# Mutating an antibody against a STAS/SEC14 domain protein

The starting design is an antibody Fv whose heavy and light chains both rest on a STAS/SEC14 domain-containing protein from Streptomycetaceae. All structures and binding outcomes here are predicted by computer, and none is measured.

Target: MTTELDRDDFGRITHDPATGRLELEWFESTANMTDQDFRRSLDRLAELAEEHRPRHVVIDVTLFGFAPGPDTAHWREETIIPRYNDAGIEKFGFVMPPGSPPSGEPVPEPGADFPTGWFASRAALEAWLKQP

Starting design: VH: QVQLVQSGAEVKKPGASVKVSCKASGYDVTKHLMNWVRQAPGQGLEWMGNIKFYNGDTNYNEKFKNRVTMTRDTSTSTVYMELSSLRSEDTAVYYCAREVRLYLDYWGQGTLVTVSS VL: DIVMTQSPDSLAVSLGERATINCKSSQSLYFKEFNQDLLTWYQQKPGQPPKLLIYWASTRYSGVPDRFSGSGSGTDFTLTISSLQAEDVAVYYCQNGLDGTRTFGGGTKVEIK

Modelled complex:
């Protein structure tokens, strides 16, 4: 059973304990987001990953309209990624906007102990998450 | 159908101000940024700044920061760009452009502002 | 600010031939969330506002003919018109979408030879 754990103006976080999945769905209102809002949302996602220890984290960027500045992008790599490692995340997936070009094989990002994949559909993401 | 309709051409003297309007329709204006871009005769595109319809927050190009003011009126779905202390170099076509997923997909028809003595 | 540099400033191409336009950014435009480079191409015909051609470096906007293609990554990007048509006479601009500013390249004028 999927449960909504958190929601604000910019997104919602849901958890499915049966599949071990934690998902952040960004809203179209992210066009109005600030770097501080973005950091707060990712801090919250990391907190919930630490608490629930899901196998998988998914971020739906289908409607995402914000580009964090370089300091915030750096902060994510130095601060957030290590928290996912410590929480034991096994796979990290993005659901991409419609019309996105195909992505390559999932690979670990710098500093990550887990592979990250980018998927043009939820069906492709689901297929990947089911792989051993 | 997304439409951005701008106010008509203006002729101004140096030192005056100009306020250009851009009326948006065909989408939820509160979910998108509006950008202003200008183009002097025979020149390239120059980004001036943007404004969030949602709360009126602005981000200005440093070149214009002390002379430009962008505002919005959510009841009429209209944004405004005001440029003060006009000089002859400010003669240009001024465009509004909607931003979605970090690119500009719809543009207004442009407003010619001529600054001459 | 990210500086965008286009080359050439102008080029003349025979009908049906390939036109190639280059754009360089002063820093990488890679955007992790989309796994894409935030580089946009616009076409501006004489007397008209710009029109969106390509976004995220290589994704063609709806209704744009297949002869337009974008390529490149990081800091080096290319717009290609595979077989130039008369209606493609325009100025083409690249634009940065990454850093909160929306800086444009200087433009490239494409003419029929």
């Amino acid at each position: 059973m999927t449960t909504e754990l958190d929601r604000d103006d910019f997104g919602r976080i849901t958890h499915d304990p049966a599949t071990g999945r934690l998902e952040l769905e960004w809203f179209e209102s992210t066009a109005n987001m600030t770097d501080q809002d973005f950091r707060r949302s990712l801090d919250r996602l990391a907190e919930l990953a630490e608490e629930h220890r899901p196998r998988h984290v998914v971020i739906d960027v289908t409607l995402f309209g914000f580009a964090p500045g370089p300091d915030t992008a750096h902060w994510r790599e130095e601060t957030i990624i290590p928290r996912y490692n410590d929480a034991g995340i096994e796979k990290f997936g993005f659901v991409m906007p419609p019309g996105s070009p195909p992505s390559g094989e999932p690979v670990p990002e710098p500093g990550a102990d887990f592979p990250t994949g980018w998927f043009a559909s939820r069906a492709a993401l689901e297929a990947w998450l089911k792989q051993p | 159908q997304v439409q951005l309709v701008q106010s008509g051409a203006e002729v101004k003297k140096p030192g005056a101000s100009v306020k250009v309007s851009c009326k948006a329709s065909g989408y939820d204006v509160t979910k998108h940024l509006m950008n202003w871009v200008r183009q002097a005769p025979g020149q390239g595109l120059e980004w001036m700044g943007n404004i969030k319809f949602y709360n009126g927050d602005t981000n200005y190009n440093e070149k214009f920061k002390n002379r430009v003011t962008m505002t919005r009126d959510t009841s009429t779905s209209t944004v405004y760009m005001e440029l003060s202390s006009l000089r002859s170099e400010d003669t240009a076509v001024y465009y509004c452009a909607r931003e979605v997923r970090l690119y500009l997909d719809y543009w207004g028809q442009g407003t010619l502002v001529t600054v001459s003595s | 600010d990210i500086v965008m540099t286009q080359s050439p400033d102008s080029l003349a191409v025979s009908l049906g031939e390939r036109a190639t336009i280059n754009c360089k950014s002063s820093q990488s435009l890679y955007f992790k969330e989309f796994n894409q480079d935030l580089l946009t191409w616009y076409q501006q015909k004489p007397g008209q506002p710009p029109k969106l051609l390509i976004y995220w470096a290589s994704t063609r906007y709806s209704g744009v003919p297949d002869r337009f293609s974008g390529s490149g990554s990081g800091t080096d990007f290319t717009l290609t018109i595979s077989s130039l048509q008369a209606e493609d006479v325009a100025v083409y601009y690249c634009q940065n979408g990454l850093d909160g500013t929306r800086t444009f390249g200087g433009g490239t004028k494409v003419e029929i030879k």

Numbering runs sequentially along each chain. Antibody residues are marked heavy or light, and all others belong to the target.

Heavy CDR-H1 and CDR-H2 meet the largely helical stretch from Glu28 to Met33, while CDR-H3 lies on the Gly65–Ala67 loop and Pro97. Light CDR-L1 spreads across Phe64, Arg76, Glu109 and Trp118. Each step mutates the running best and is compared with it.

## 1. What does heavy Lys52→Tyr do?

It underperforms badly in silico. The CDR-H2 lysine lies against Asn32 and hydrogen-bonds to the backbone of Asn32 and Met33. With tyrosine, no reliable pose emerges, so its contacts are unknown. A rigid ring may be unable to replace that flexible donor.

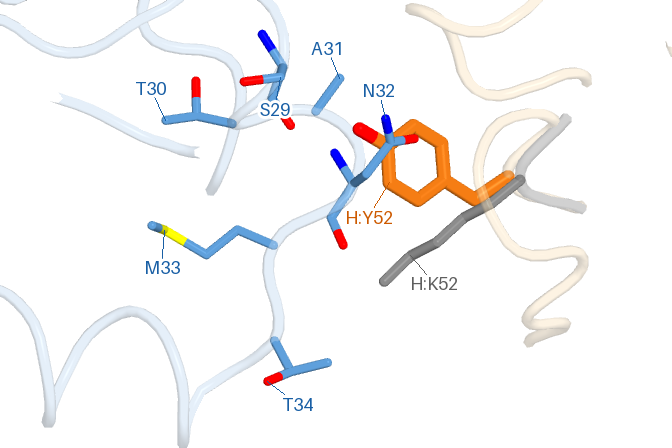
Heavy Lys52→Tyr overlaid on the earlier pose near Asn32 and Met33, with the old side chain gray, the new orange and target residues blue. Throughout, dashed lines are the polar contacts of just the one model drawn; the text goes by what most predictions agree on, which may be fewer bonds.

## 2. How does heavy Lys31→Leu fare?

This mutation is predicted to stabilize the complex and joins the running best. Both side chains rest on helical Glu28 and Ser29, so contacts alone do not explain the gain. Leucine may offer similar packing with less flexibility to lose.

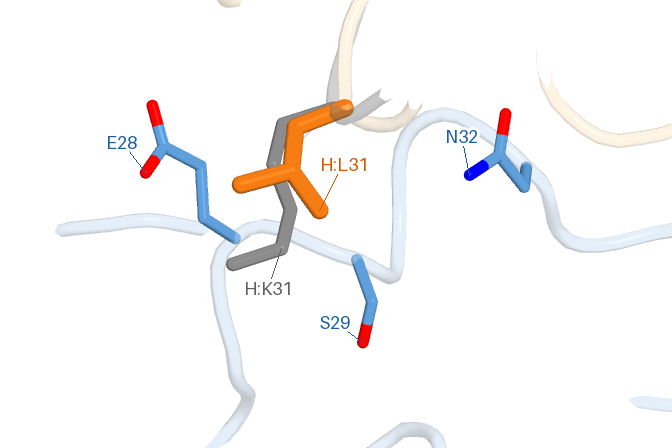
Heavy Lys31→Leu beside Glu28 and Ser29.

## 3. What follows from heavy Arg101→Gln?

The variant outperforms the running best by a wide margin in silico and replaces it. In CDR-H3, arginine by now leans on Leu63. Glutamine keeps that contact and adds hydrogen bonds to the Thr62 and Phe64 backbone, suggesting that a shorter, neutral amide fits this loop's edge. Light Phe34 also reaches Pro97, and light Gln36 bonds to Ser100.

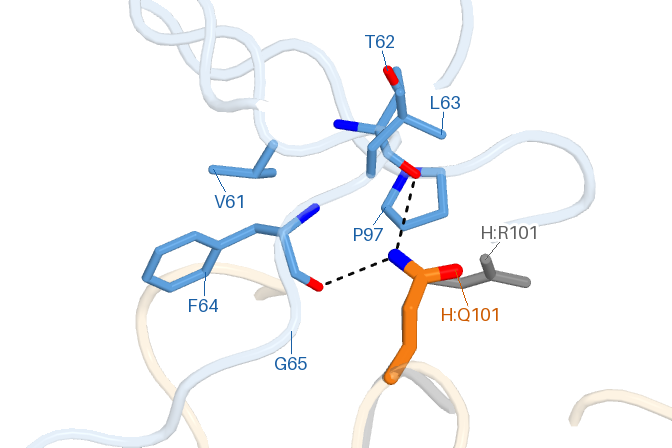
Heavy Arg101→Gln with Thr62, Leu63 and Phe64.

## 4. What about light Asn35→Ile?

It is predicted to destabilize the complex severely. The CDR-L1 asparagine hydrogen-bonds to Ser103 while touching Trp118. Isoleucine touches Met96 and Trp118 but cannot make that bond, and light Lys32 stops packing against Glu109. The added nonpolar contact apparently cannot replace the polar one.

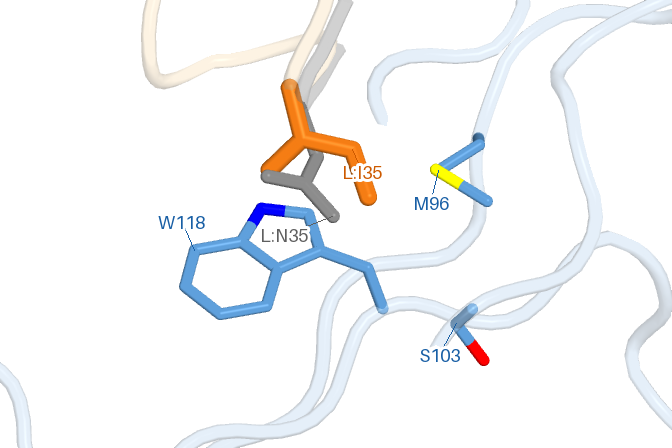
Light Asn35→Ile among Met96, Ser103 and Trp118.

## 5. Where does light Phe34→Leu lead?

The design underperforms sharply in silico. Phenylalanine spans Val61, Phe64 and Pro97, whereas leucine reaches only Val61, and light Lys32 again loses its packing on Glu109. This hydrophobic patch seems to need the ring's breadth.

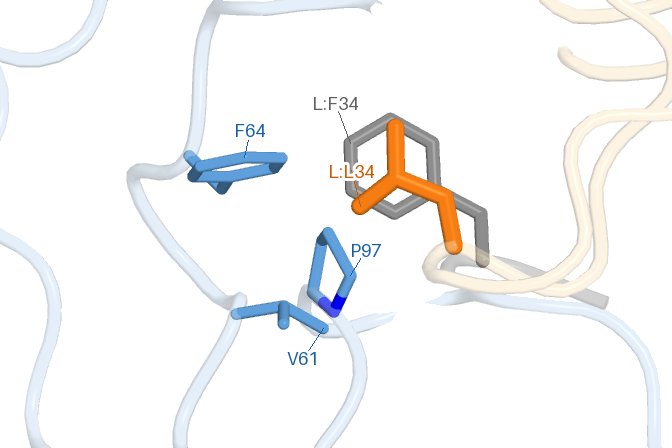
Light Phe34→Leu facing Val61, Phe64 and Pro97.

## 6. What do heavy Leu102→Phe and light Lys32→Phe do together?

The pair outperforms in silico, and both mutations carry forward. Heavy Phe102 covers Gly65, Phe66 and Ala67, as leucine does. Light Lys32 forms salt bridges with Glu77 and Glu109 but sits near the like-charged Arg76. Phenylalanine gives up the bridges, removes that repulsion and packs against Arg76, Phe94, Glu109 and Trp118, retaining the backbone bond to Trp118.

Light Glu33 gains its own backbone bond to Trp118, while light Phe31 leaves Pro68. Neither mutation can be credited alone.

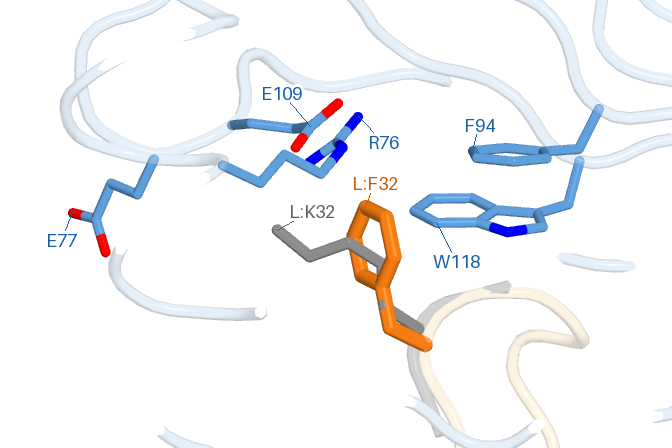
Light Lys32→Phe among Arg76, Glu77, Phe94, Glu109 and Trp118.

## 7. How does heavy Phe102→Tyr compare?

Strong destabilization is predicted. Tyrosine keeps the loop packing and adds hydrogen bonds to the Phe66 and Ala67 backbone. CDR-L1 gains some contacts, but heavy Leu33 loses Ala31, heavy Gln101 its packing on Leu63, and light Phe32 its contact with Glu109. Accommodating the hydroxyl may disturb the wider fit.

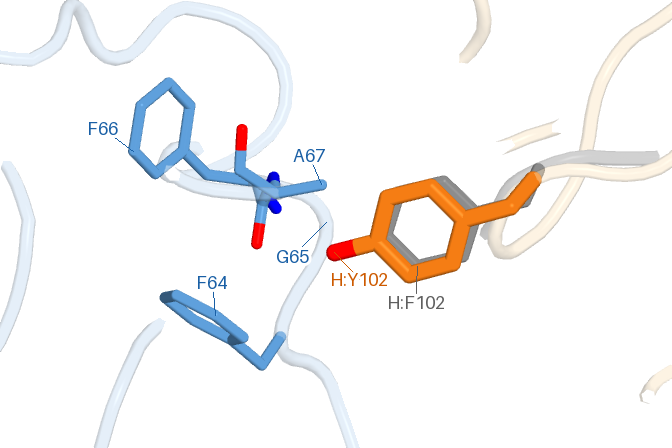
Heavy Phe102→Tyr against Gly65, Phe66 and Ala67.

## 8. What is the effect of light Phe31→Trp?

It underperforms in silico. Tryptophan retains phenylalanine's contacts with Phe64 and Ala67, reaches Pro68 and bonds to the Phe66 backbone. Light Glu33 also picks up Val61 and Phe94. These added contacts leave the setback unexplained.

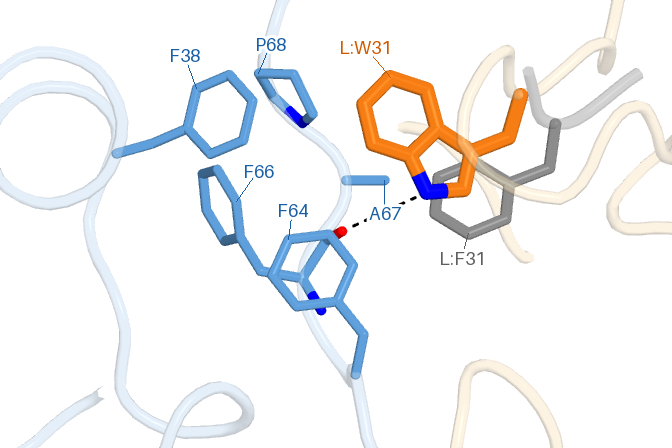
Light Phe31→Trp near Phe64, Phe66, Ala67 and Pro68.

## 9. What happens with heavy Phe102→Arg?

The complex is predicted to be greatly destabilized. Arginine bonds to the Gly65 backbone but, of the ring's partners, packs only against Phe66. The pose shifts, making new contacts elsewhere while CDR-H1 loses those with Ser29, Ala31 and Asn32. Together with the tyrosine result, this suggests a preference for nonpolar side chains here.

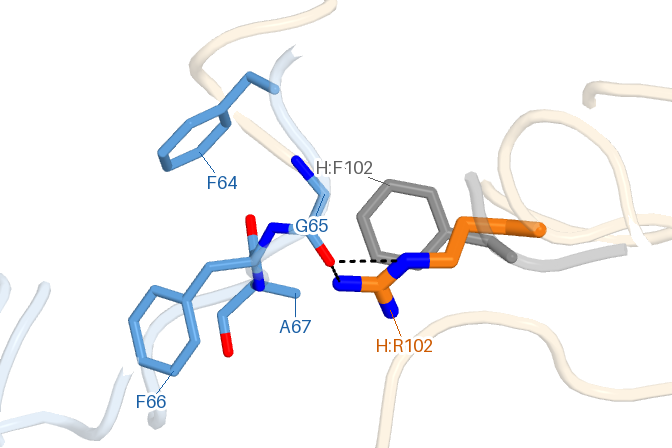
Heavy Phe102→Arg along the Phe64–Ala67 loop.

## 10. Does light Tyr30→Phe matter?

It performs about the same in silico, so the running best stands. Tyrosine only grazes Trp118, and phenylalanine makes no lasting target contact. The hydroxyl appears dispensable.

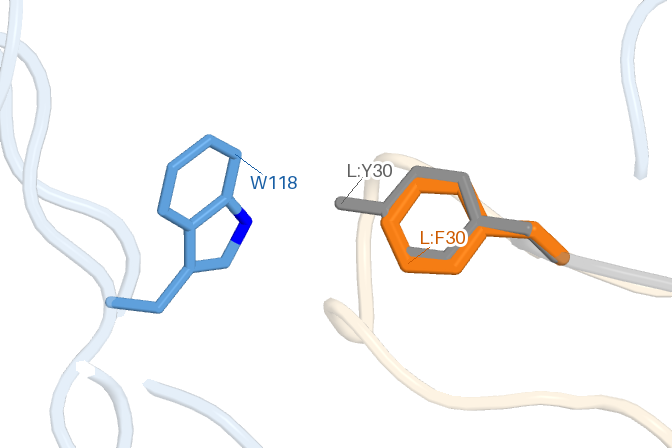
Light Tyr30→Phe near Trp118.

## 11. How does light Phe32→His turn out?

Predicted stability is essentially unchanged, and phenylalanine stays. Histidine preserves the packing on Arg76, Phe94, Glu109 and Trp118 and the backbone bond to Trp118, adding a hydrogen bond to Glu109. A flat ring seems sufficient, whether polar or not.

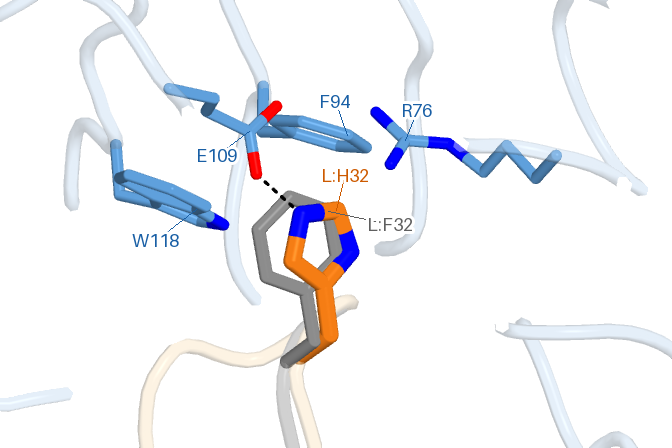
Light Phe32→His among Arg76, Phe94, Glu109 and Trp118.

## 12. What comes of pairing light Phe31→Trp with light Phe34→Tyr?

Together they underperform heavily in silico. Light Trp31 repeats its contacts from step 8. Light Tyr34 keeps Val61, Phe64 and Pro97 and adds a bond to the Phe64 backbone. The drop exceeds that for tryptophan alone, hinting that the hydroxyl is unwelcome in this pairing, though the contacts do not show why.

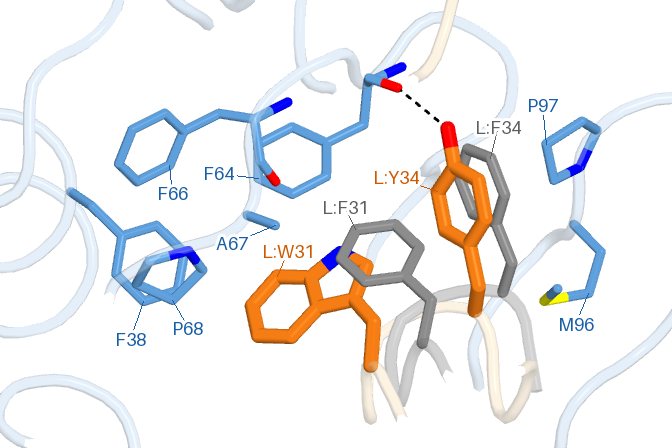
Light Phe31→Trp and light Phe34→Tyr around Phe64, Phe66, Pro68 and Pro97.

## 13. What does light Leu98→Ile change?

The two designs are roughly level in silico, and leucine remains. Either CDR-L3 side chain merely brushes Ala67, so moving the branch probably matters little.

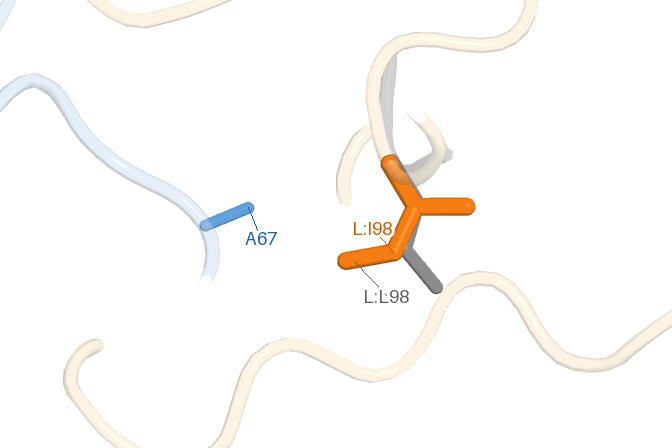
Light Leu98→Ile near Ala67.

## 14. And heavy Tyr54→Thr?

This mutation is predicted to destabilize the complex. Threonine still touches Asn32 and adds a hydrogen bond to it, but light Glu33 loses its backbone bond to Trp118. The CDR-H2 tyrosine's broad face may cover Asn32 better than a small polar group does.

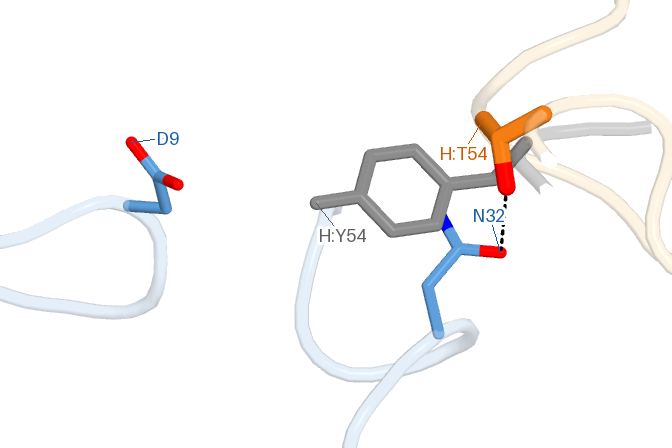
Heavy Tyr54→Thr with Asp9 and Asn32.

## 15. What results from heavy Leu33→Ser?

No clear change is predicted, and the mutation is not kept. Serine gives up leucine's contact with Ala31, and heavy Lys52 loses its bond to the Asn32 backbone. Neither contact appears essential in this design.

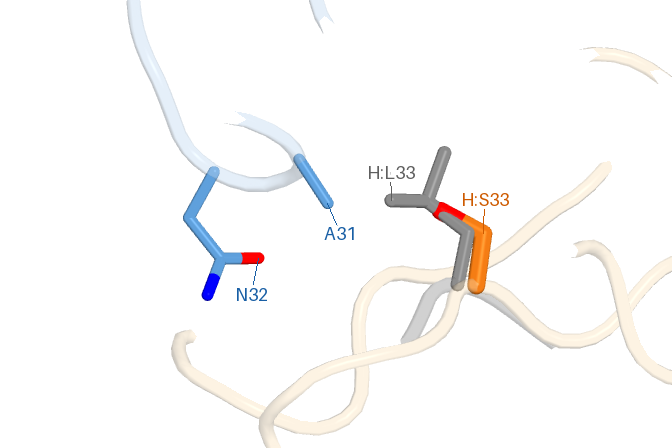
Heavy Leu33→Ser near Ala31 and Asn32.

## 16. How does heavy Thr30→Tyr perform?

It roughly matches the running best in silico, so threonine stays. Both residues bond to Asn32 through their own backbone, which may explain the tolerance. Light Glu33 loses its backbone bond to Trp118 at no evident cost, so that loss alone is unlikely to explain step 14.

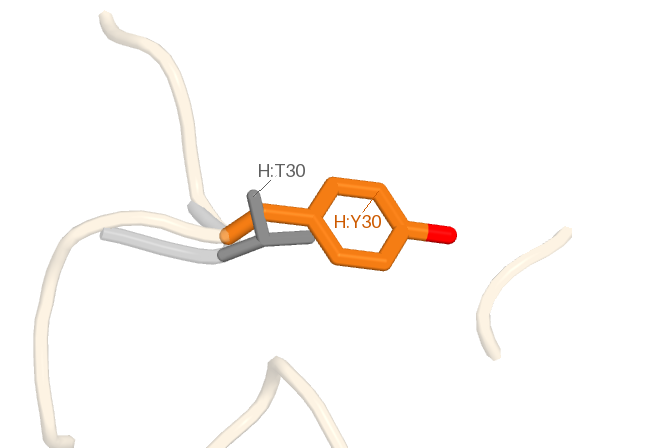
Heavy Thr30→Tyr, with no target residue near enough to draw.

## 17. What do heavy Tyr54→Thr and light Phe31→Ile yield?

The combination is predicted to destabilize the complex substantially. Heavy Thr54 again bonds to Asn32, while light Ile31 keeps Ala67 but loses Phe64. Heavy Gln101 no longer packs against Leu63, and light Gln36 loses its bond to Ser100. Threonine alone costs less, so removing the light-chain ring probably adds to the damage.

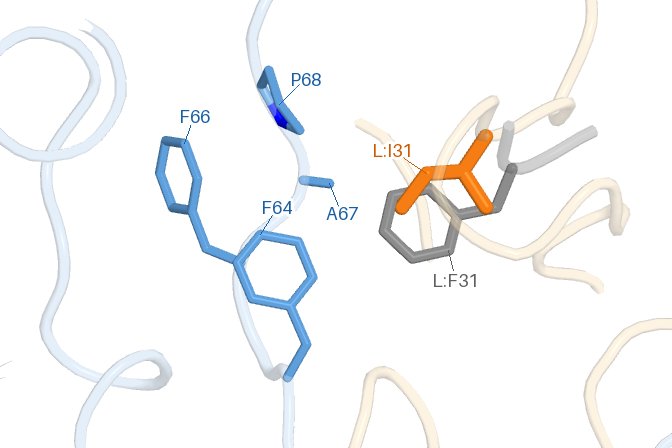
Light Phe31→Ile near Phe64, Phe66, Ala67 and Pro68.

## Which design comes out on top?

The best is the design from step 6, carrying heavy Lys31→Leu, heavy Arg101→Gln, heavy Leu102→Phe and light Lys32→Phe. It far outperforms the start in silico, with a confidently modelled interface.

Final design: VH: QVQLVQSGAEVKKPGASVKVSCKASGYDVTLHLMNWVRQAPGQGLEWMGNIKFYNGDTNYNEKFKNRVTMTRDTSTSTVYMELSSLRSEDTAVYYCAREVQFYLDYWGQGTLVTVSS VL: DIVMTQSPDSLAVSLGERATINCKSSQSLYFFEFNQDLLTWYQQKPGQPPKLLIYWASTRYSGVPDRFSGSGSGTDFTLTISSLQAEDVAVYYCQNGLDGTRTFGGGTKVEIK

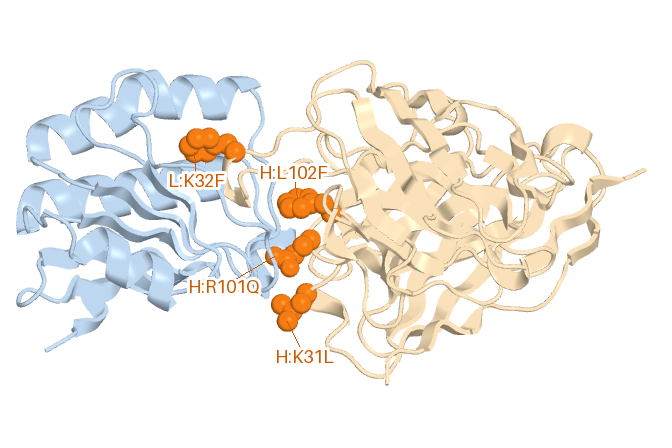
The final complex, with the target pale blue, the antibody pale orange and side chains that differ from the start as orange spheres.

## What does this target want from a binder?

Along the Val61–Ala67 loop, the predictions favor a neutral amide at heavy 101 to bond with the backbone, a nonpolar side chain at heavy 102, and phenylalanines at light 31 and 34 against Phe64. Near Trp118, they favor a flat ring at light 32, either phenylalanine or histidine, and asparagine at light 35 to reach Ser103. Around Glu28 to Asn32, they favor heavy Leu31, Lys52 and Tyr54. Heavy 30 and 33 and light 30 and 98 tolerate the mutations tried.

The predictions argue against tyrosine at heavy 52, isoleucine at light 35, polar groups at heavy 102, and enlarging or shrinking the rings at light 31 and 34. Extra hydrogen bonds are no guarantee of better predicted binding, especially when they come with a change to a side chain that already packs well.